# Antibody Fv design against a YCII-related domain-containing protein

The binder covers a helical face and the neighbouring strands of a YCII-related domain-containing protein from Actinomycetes, a surface that mixes charged and nonpolar side chains. All structures and outcomes here are model predictions, and none has been checked by experiment.

Target sequence: MKYLLTINMHQGLWDGLSEEEHNSVYAAHERFLAATTESGEFICTKAFDSPAASHTVRIREDATEVATGLASDSETFLCGYYLVECASIDRAIELAALVPEARHTAVEVRPIIHEQGKE

Starting design: VH: EVQLLESGGGLVQPGGSLRLSCAASGFRRDLLGAAWVRQAPGKGLEWVSRIYTTADLTHYADSVKGRFTISRDNSKNTLYLQMNSLRAEDTAVYYCAGLDRKLQKIFAFAPLDYFSHWGQGTLVTVSS VL: DIQMTQSPSSLSASVGDRVTITCRASQSIYDLLAWYQQKPGKAPKLLIYKASTLHTGVPSRFSGSGSGTEFSLTISGLQPDDFATYYCQQANNVPPTFGQGTKVEIK

In silico complex, binder last:
């Protein structure tokens, strides 16, 4: 079964972390990658550019509207993800708990029910 | 200001061992990690190994796995490369390189390997 | 591993010329690319990171561009001091990998 582990961040929270805390986040991501690569559970990861580099597109009254930024006004935003393949949702939750953003913000475990295209 | 200075290079026979050192002023304050990058005579650059300044997490090129060990002593601001079971193809200038904290621009992910600081290099020759 | 291919292997140019070196990645590396200059007998020097960001102290005649799989380094108004070999390096994946180098020679 494949699961998307969404990594969420809050800009103010991130900026408020000490240098030691930033380093701990970086090191925890590297440990996660090493462990899941060794177990064969890791498929891929993506990191997104900042919200300011994003664009939201809407069609309203037959007109295309393009706004800089994300669709949600939430203080937390998706900054990246891990795609994993593991035996169960319980295992996926265990993996999500190793992602350091689970301590600072949140990691969502999203079951994949359909996929198409190249990996 | 970060300054890197390698030492310990020399001539060694195949199968021998050698330990390289890199004195790294400003190591813990300004760098997220440090690496060894080598260059065989007349050839290009090859990454060898990396270690973080605040964690004992190490990575190795496939060509050196099991033979080389990277380590650090934060109290001495020194990086080491223990090279065992040396082969002729390990002959190269070995550079110590630093990963500047200020060049990291990705939220919450592993550091990017931009080698912002380099030592002068130390020559290792593996010859019968 | 991501393979990095530079073109050309070498070039000759005159002082004042504009030269362009290209680098191609075997898969997308987004903008996670660095350029280095290395003079004979010296350590490499970081010129550019994140494809187009000039490292501190690098002259403005150096510029970088590209994203995805294709990148270029341009030297506008070549100086005698720019005699060197230039390397690209991807920073997207471990292991970081370098191009084979481009030697720039003055006519």
């Amino acid at each position: 079964m494949k699961y998307l582990l969404t990594i969420n961040m809050h800009q103010g929270l991130w900026d408020g972390l000490s240098e030691e805390e930033h380093n701990s986040v970086y090191a925890a991501h590297e440990r996660f990658l090493a462990a899941t690569t060794e177990s064969g559970e890791f498929i891929c990861t993506k990191a997104f550019d900042s919200p300011a580099a994003s664009h939201t597109v809407r069609i309203r009254e037959d007109a295309t509207e393009v706004a800089t930024g994300l669709a949600s006004d939430s203080e937390t935003f998706l900054c990246g993800y891990y795609l994993v393949e593991c035996a169960s949702i319980d295992r996926a939750i265990e993996l999500a708990a190793l992602v350091p953003e689970a301590r600072h913000t949140a990691v969502e475990v999203r079951p994949i029910i359909h996929e198409q295209g190249k990996e | 200001e970060v300054q890197l200075l390698e030492s310990g290079g020399g001539l060694v026979q195949p199968g021998g061992s050698l330990r390289l050192s890199c004195a790294a002023s400003g190591f813990r304050r300004d760098l997220l990690g440090a690496a060894w990058v080598r260059q065989a005579p007349g050839k290009g650059l090859e990454w060898v190994s990396r270690i973080y300044t605040t964690a004992d997490l190490t990575h190795y090129a496939d060509s050196v796995k099991g033979r080389f060990t990277i380590s650090r002593d934060n109290s001495k601001n020194t990086l080491y490369l223990q090279m065992n079971s040396l082969r002729a193809e390990d002959t190269a200038v070995y550079y110590c390189a630093g990963l500047d904290r200020k060049l990291q621009k990705i939220f919450a992910f592993a550091p990017l390997d931009y080698f912002s600081h380099w030592g002068q290099g130390t020559l290792v020759t593996v010859s019968s | 591993d991501i393979q990095m291919t530079q073109s050309p292997s070498s070039l000759s140019a005159s002082v004042g010329d504009r030269v362009t070196i290209t680098c191609r990645a075997s898969q997308s590396i987004y903008d996670l690319l660095a350029w280095y200059q290395q003079k004979p007998g010296k350590a490499p020097k970081l010129l550019i990171y994140k494809a187009s960001t000039l490292h501190t102290g690098v002259p403005s005649r150096f510029s970088g561009s590209g994203s995805g799989t294709e990148f270029s380094l341009t030297i506008s108004g070549l100086q005698p001091d720019d005699f060197a070999t230039y390397y690209c390096q991807q920073a997207n994946n471990v292991p970081p990998t370098f191009g084979q180098g481009t030697k720039v020679e003055i006519k």

Numbering is sequential along each chain, not by an antibody scheme. Each round edits the current lead, initially the starting design.

## Round 1

Three heavy-chain edits come together: L to Y at position 32, R to N at 50 and F to W at 109. The old leucine touches target Y26, the arginine forms a salt bridge with target E30, and the phenylalanine rests on target I7, A47 and G80.

Should the binder carry all three, its predicted affinity falls sharply, so they are dropped. The model cannot place this variant reliably, leaving the cause open.

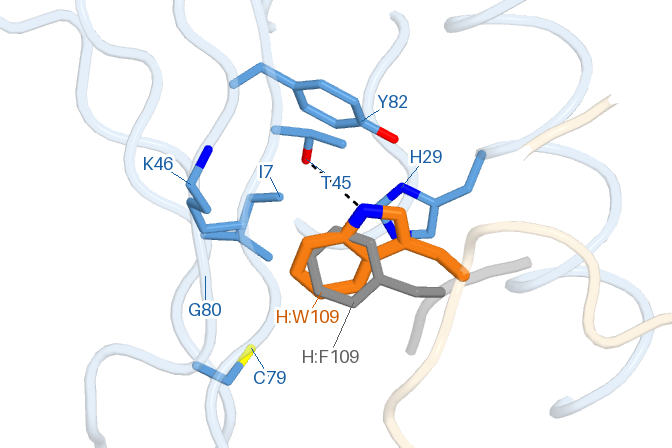
Heavy-chain F to W at 109 near target I7, H29 and Y82, with the old side chain gray, the new one orange and target residues blue. Dashes in these pictures mark polar contacts in a single prediction; the discussion ignores those that don't recur across predictions.

## Round 2

Heavy-chain position 50, the salt-bridge partner of target E30, goes from R to W.

This edit is expected to weaken the complex and is not kept. The binding geometry is uncertain, but losing the charge pair is a plausible cause.

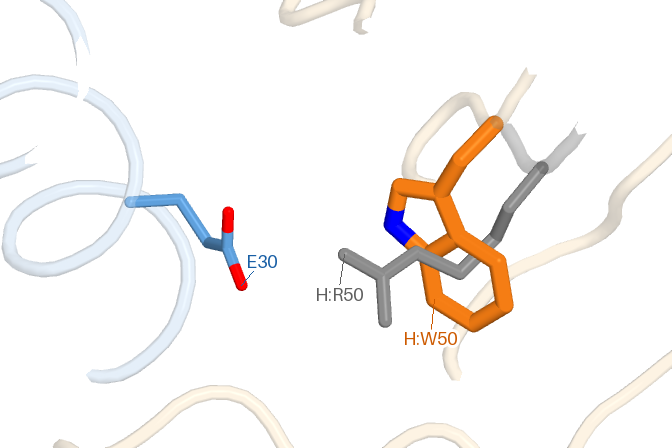
Heavy-chain R to W at 50, with target E30.

## Round 3

The heavy-chain edits are L to V at position 57, which touches target E30 and R31, and A to P at 108, which grazes target Y26.

Once both are in place, the binder is predicted to bind about as before, and the current lead stays. Valine adds target A27 and proline meets target W14, V25 and Y26, without evident benefit.

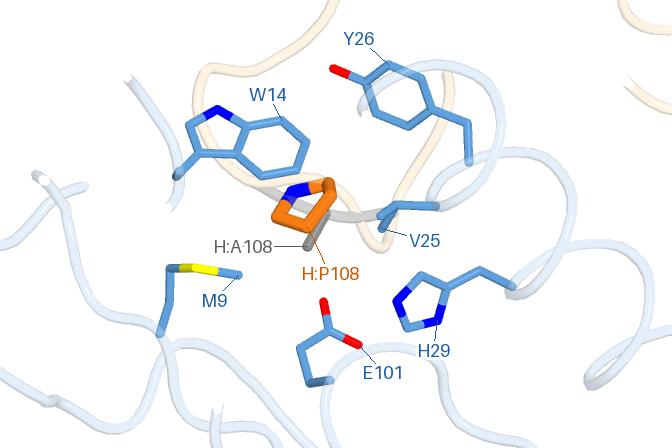
Heavy-chain A to P at 108, with target W14, V25 and Y26.

## Round 4

The heavy chain takes Y to F at position 52 and A to F at 110. The tyrosine lies against target Y26, A27 and E30, hydrogen bonding to E30; the alanine only brushes Y26 and E30.

Should the binder carry this pair, its predicted affinity rises, making it the current lead. Heavy-chain F52 keeps the packing without the hydrogen bond, while F110 reaches target H29, E30, L33 and Y82. Filling that space probably helps, though neither edit is tested alone.

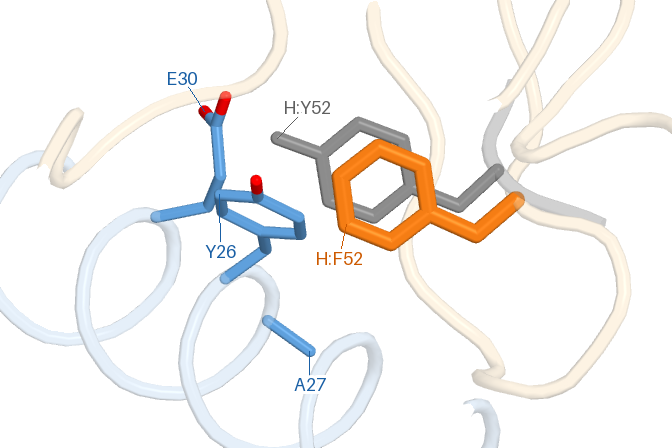
Heavy-chain Y to F at 52, with target Y26, A27 and E30.

## Round 5

The heavy-chain edits are R to N at position 50, F to K at 110 and P to Y at 111. All three old residues contact target E30; the phenylalanine also covers target H29, L33 and Y82, and the proline target Y26.

The set is expected to weaken the complex and is discarded. Tyrosine keeps the proline's contacts, but lysine only skims target Y26, and heavy-chain N50 and H59 are both out of contact with E30. Losing the salt bridge and aromatic packing may each contribute.

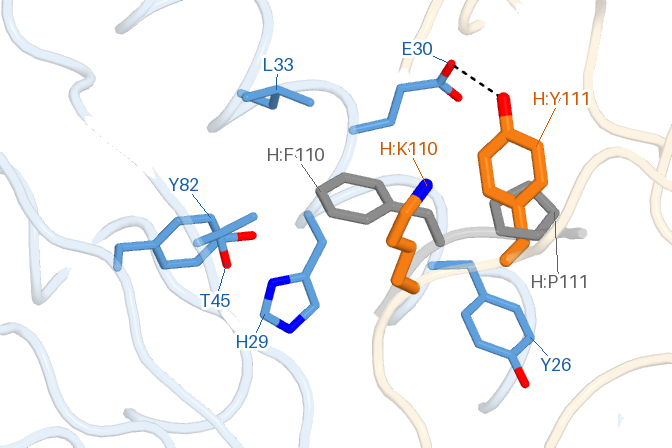
Heavy-chain F to K at 110 and P to Y at 111, with target Y26, H29, E30 and L33.

## Round 6

Heavy-chain positions 107 and 109 both go from F to P. The first ring touches target M9, Q11, S50 and F77, the second target I7, H29, A47, C79 and G80.

With both prolines, the modelled binder holds more loosely, so the current lead stands. Target W14 is gained, but S50, C79 and G80 are lost. Proline's short reach or constrained backbone may be responsible.

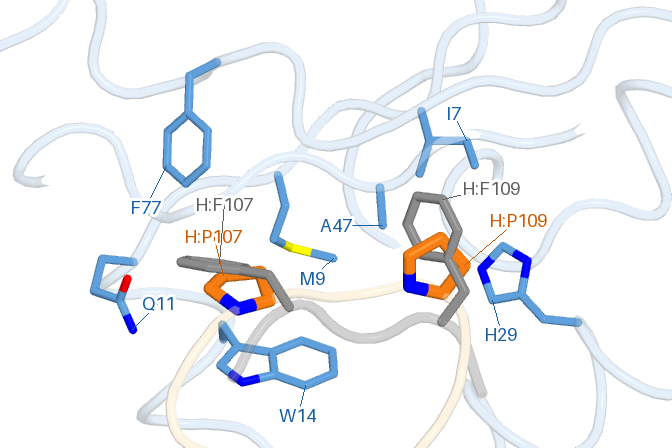
Heavy-chain F to P at 107 and 109, with target I7, M9, H29 and F77.

## Round 7

Heavy-chain position 106, in marginal contact with target Q11 and W14, goes from I to Y.

Should the binder carry this edit, its predicted affinity holds roughly steady, and isoleucine stays. Tyrosine lies against target W14 and S50, perhaps too peripherally to matter.

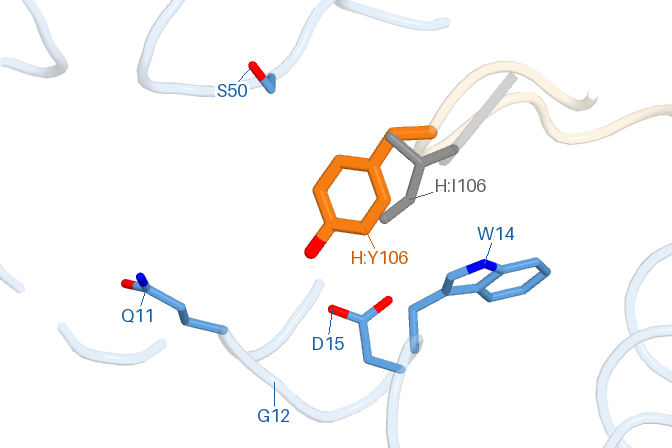
Heavy-chain I to Y at 106, with target Q11, W14 and S50.

## Round 8

The edit is L to Y at heavy-chain position 57, which now touches target A27, E30 and R31.

Note: this edit is expected to strengthen the complex greatly, and it joins the current lead. Tyrosine touches the same three residues, but the surroundings shift. Heavy-chain L32 gains a backbone hydrogen bond to target N23, while heavy-chain T54 and A55 meet target E20 and N23 respectively. Heavy-chain L32 releases target Y26, and heavy-chain H59 releases E30. The broader ring may seat the loops better along the helix.

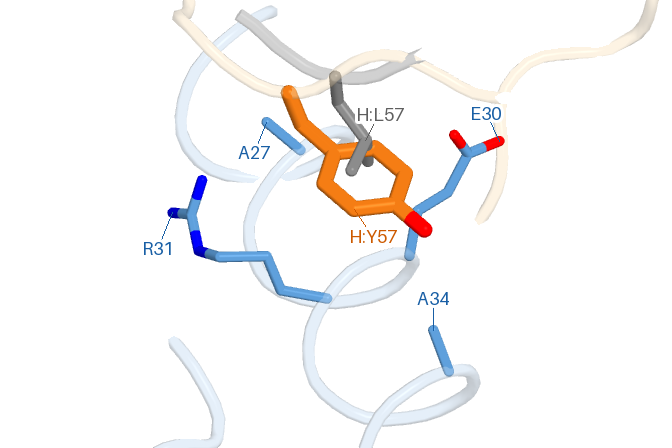
Heavy-chain L to Y at 57, with target A27, E30, R31 and A34.

## Round 9

The heavy chain takes Y to L at position 57, against target A27, E30 and R31, and F to L at 109, against target I7, H29, A47, C79 and G80.

Once both are made, predicted binding is looser, and neither is kept. Heavy-chain L57 retains those partners, while L109 loses target C79 and G80. Undoing the previous round is the likeliest cost.

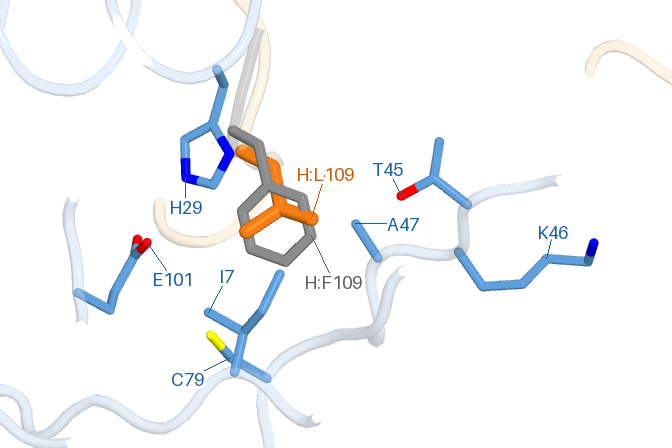
Heavy-chain F to L at 109, with target I7, H29 and A47.

## Round 10

Heavy-chain F to L at position 109, on the patch around target I7, comes with heavy-chain T to S at 58 and light-chain D to S at 31, two positions without stable target contact.

Should the binder carry these, its computed affinity stays about level, and the current lead is unchanged. Neither serine engages the target. Leucine loses only target G80, and heavy-chain F107 picks up target Q11 and W14.

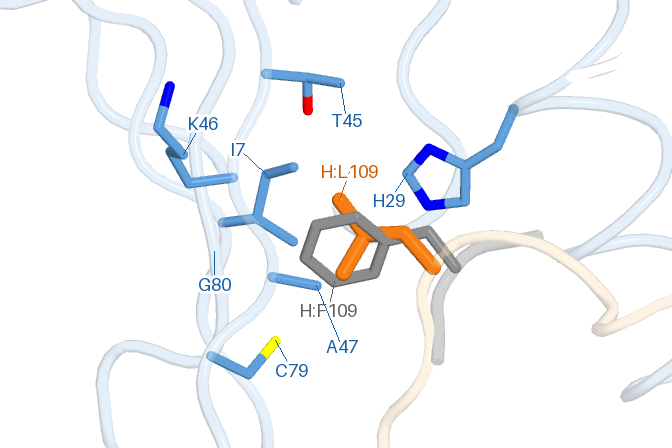
Heavy-chain F to L at 109, with target I7, A47, C79 and G80.

## Round 11

Heavy-chain F to L at position 109 now comes alone, replacing the ring on target I7, H29, A47, C79 and G80.

It is expected to leave the complex about as stable and is not taken forward here. Leucine keeps the first three contacts, suggesting that the other two are dispensable and that position 57 explains round 9.

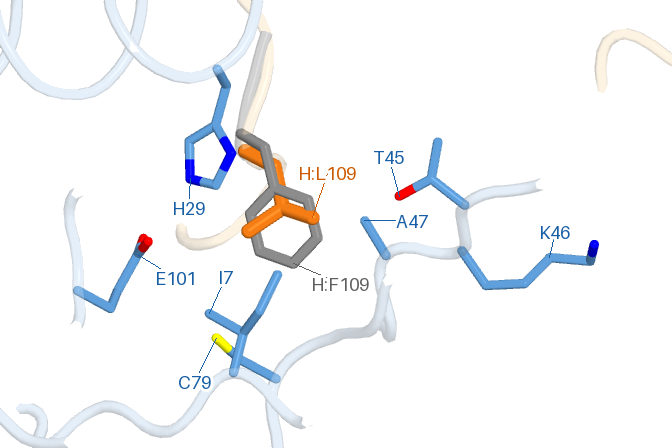
Heavy-chain F to L at 109, with target I7, H29, A47 and C79.

## Round 12

Heavy-chain position 52, against target Y26, A27 and E30, goes from F to W.

Once tryptophan is present, the binder is predicted to bind more loosely, so phenylalanine stays. Tryptophan reaches target N23 and hydrogen bonds to E30, but heavy-chain A55 and R101 lose N23 and heavy-chain P111 loses E30. Its bulk probably displaces these neighbours.

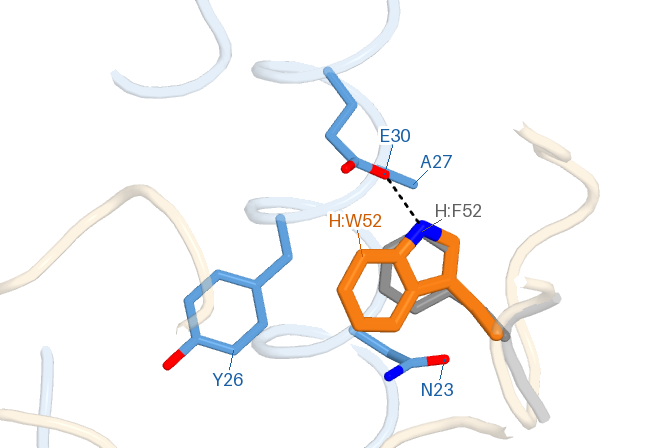
Heavy-chain F to W at 52, with target N23, Y26, A27 and E30.

## Round 13

The heavy-chain edits are F to L at position 52, T to I at 54 and F to L at 110. The first ring touches target Y26, A27 and E30, the second H29, E30 and L33. The threonine touches target E20 and hydrogen bonds to N23.

Should the binder carry all three, its predicted affinity falls, and they are set aside. Heavy-chain L52 loses target Y26, and heavy-chain L110 loses E30. Isoleucine meets target N23, S24 and A27, but three hydrogen bonds to N23 disappear. Either the reduced packing or the polar losses could be responsible.

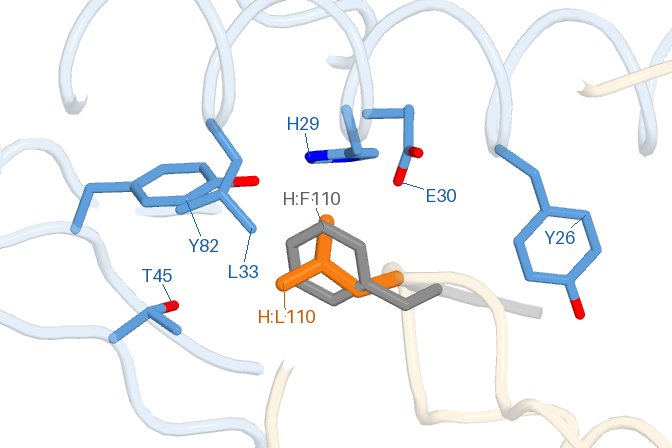
Heavy-chain F to L at 110, with target H29, E30 and L33.

## Round 14

Heavy-chain I to P at position 106 and F to L at 109 accompany light-chain N to Q at 93. Only the phenylalanine has stable contacts, around target I7 and A47.

Together they are expected to strengthen the complex, and the variant becomes the current lead. Proline grazes target W14, leucine holds target I7, H29 and A47, and glutamine makes no lasting contact. Heavy-chain F107 gains target Q11 and W14, but it did so in round 10 too, so contacts do not explain the result. Proline may stiffen CDR-H3 usefully, though its effect is not isolated.

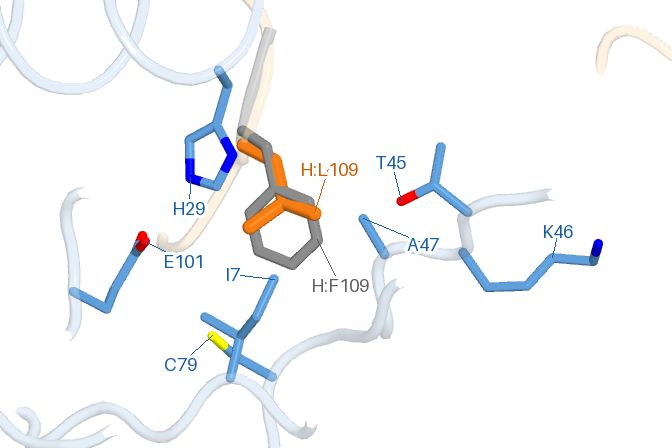
Heavy-chain F to L at 109, with target I7, H29 and A47.

## Round 15

The heavy chain takes A to F at position 108, which brushes target W14 and Y26, and P to F at 111, which rests on target Y26 and E30.

Once both are made, modelled binding is looser, and the current lead stays. Heavy-chain F108 meets target A47, while heavy-chain F110 and F111 both lack contact with E30. The added rings may distort the loop.

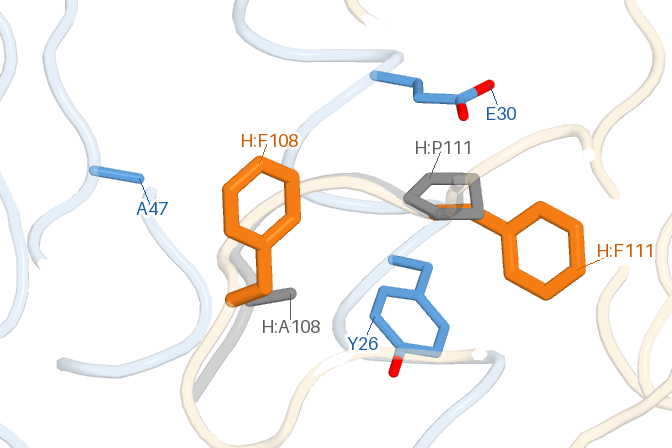
Heavy-chain A to F at 108 and P to F at 111, with target Y26, E30 and A47.

## Round 16

The same heavy-chain residues, both beside target Y26, change again: A to L at position 108 and P to D at 111.

The pair is expected to weaken the complex severely and is dropped. Leucine only skims target W14 and Y26. Aspartate keeps Y26 but puts a negative charge near target E30, making repulsion a likely contributor.

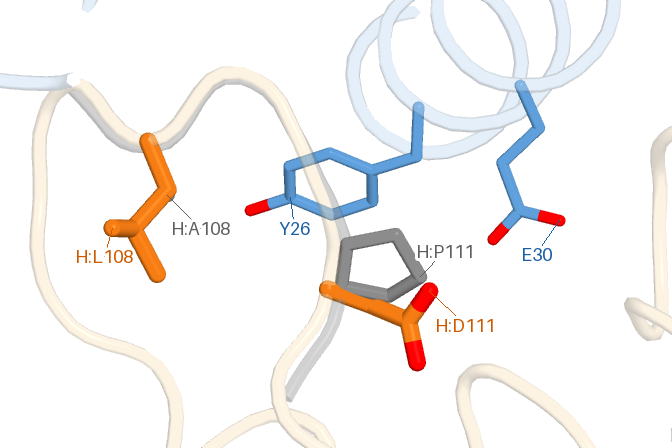
Heavy-chain A to L at 108 and P to D at 111, with target Y26 and E30.

## Round 17

Heavy-chain position 32, whose backbone hydrogen bonds to target N23, goes from L to Y.

Should the binder carry this edit, its predicted affinity hardly moves, and leucine stays. Heavy-chain Y57 loses target A27, but the hydrogen bond survives, presumably because it needs no particular side chain.

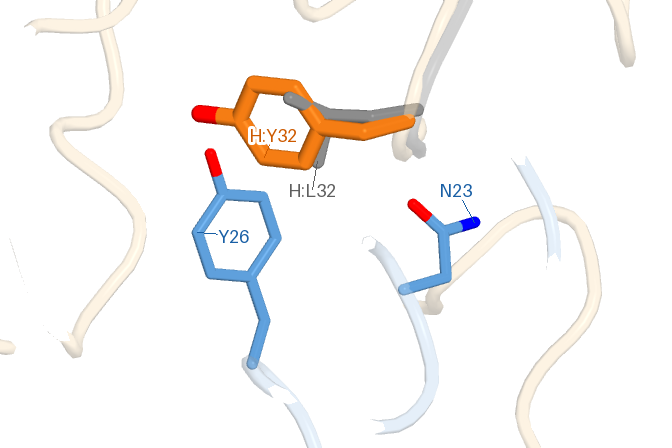
Heavy-chain L to Y at 32, with target N23 and Y26.

## Final design

The round 14 variant is the best overall, with far stronger predicted binding than the start. It carries heavy-chain Y to F at 52, L to Y at 57, I to P at 106, F to L at 109 and A to F at 110, plus light-chain N to Q at 93.

Final sequences: VH: EVQLLESGGGLVQPGGSLRLSCAASGFRRDLLGAAWVRQAPGKGLEWVSRIFTTADYTHYADSVKGRFTISRDNSKNTLYLQMNSLRAEDTAVYYCAGLDRKLQKPFALFPLDYFSHWGQGTLVTVSS VL: DIQMTQSPSSLSASVGDRVTITCRASQSIYDLLAWYQQKPGKAPKLLIYKASTLHTGVPSRFSGSGSGTEFSLTISGLQPDDFATYYCQQANQVPPTFGQGTKVEIK

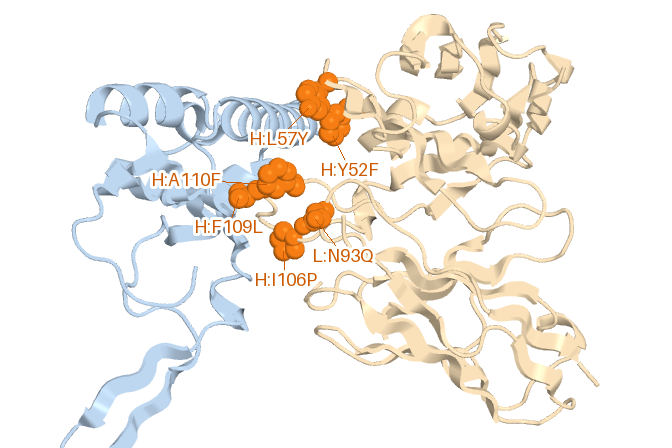
The final complex, with the target pale blue, the binder pale orange and side chains that differ from the start as orange spheres.

## What this target wants

The predictions favor a heavy-chain interface built around target E30, with arginine at 50 to pair with it and phenylalanine at 52, tyrosine at 57, phenylalanine at 110 and proline at 111 packed along the helix. Tyrosine at 57 has the clearest individual benefit. The heavy-chain backbone at 32 and threonines at 53 and 54 hydrogen bond to target N23. Toward the strands, the favored design keeps phenylalanine at heavy-chain 107, while leucine or phenylalanine serves at 109.

The predictions disfavor tryptophan at heavy-chain 50 or 52. On the less direct evidence of combined edits, they also disfavor acidic residues near target E30, lysine at heavy-chain 110, paired prolines at 107 and 109, and paired bulky rings at 108 and 111.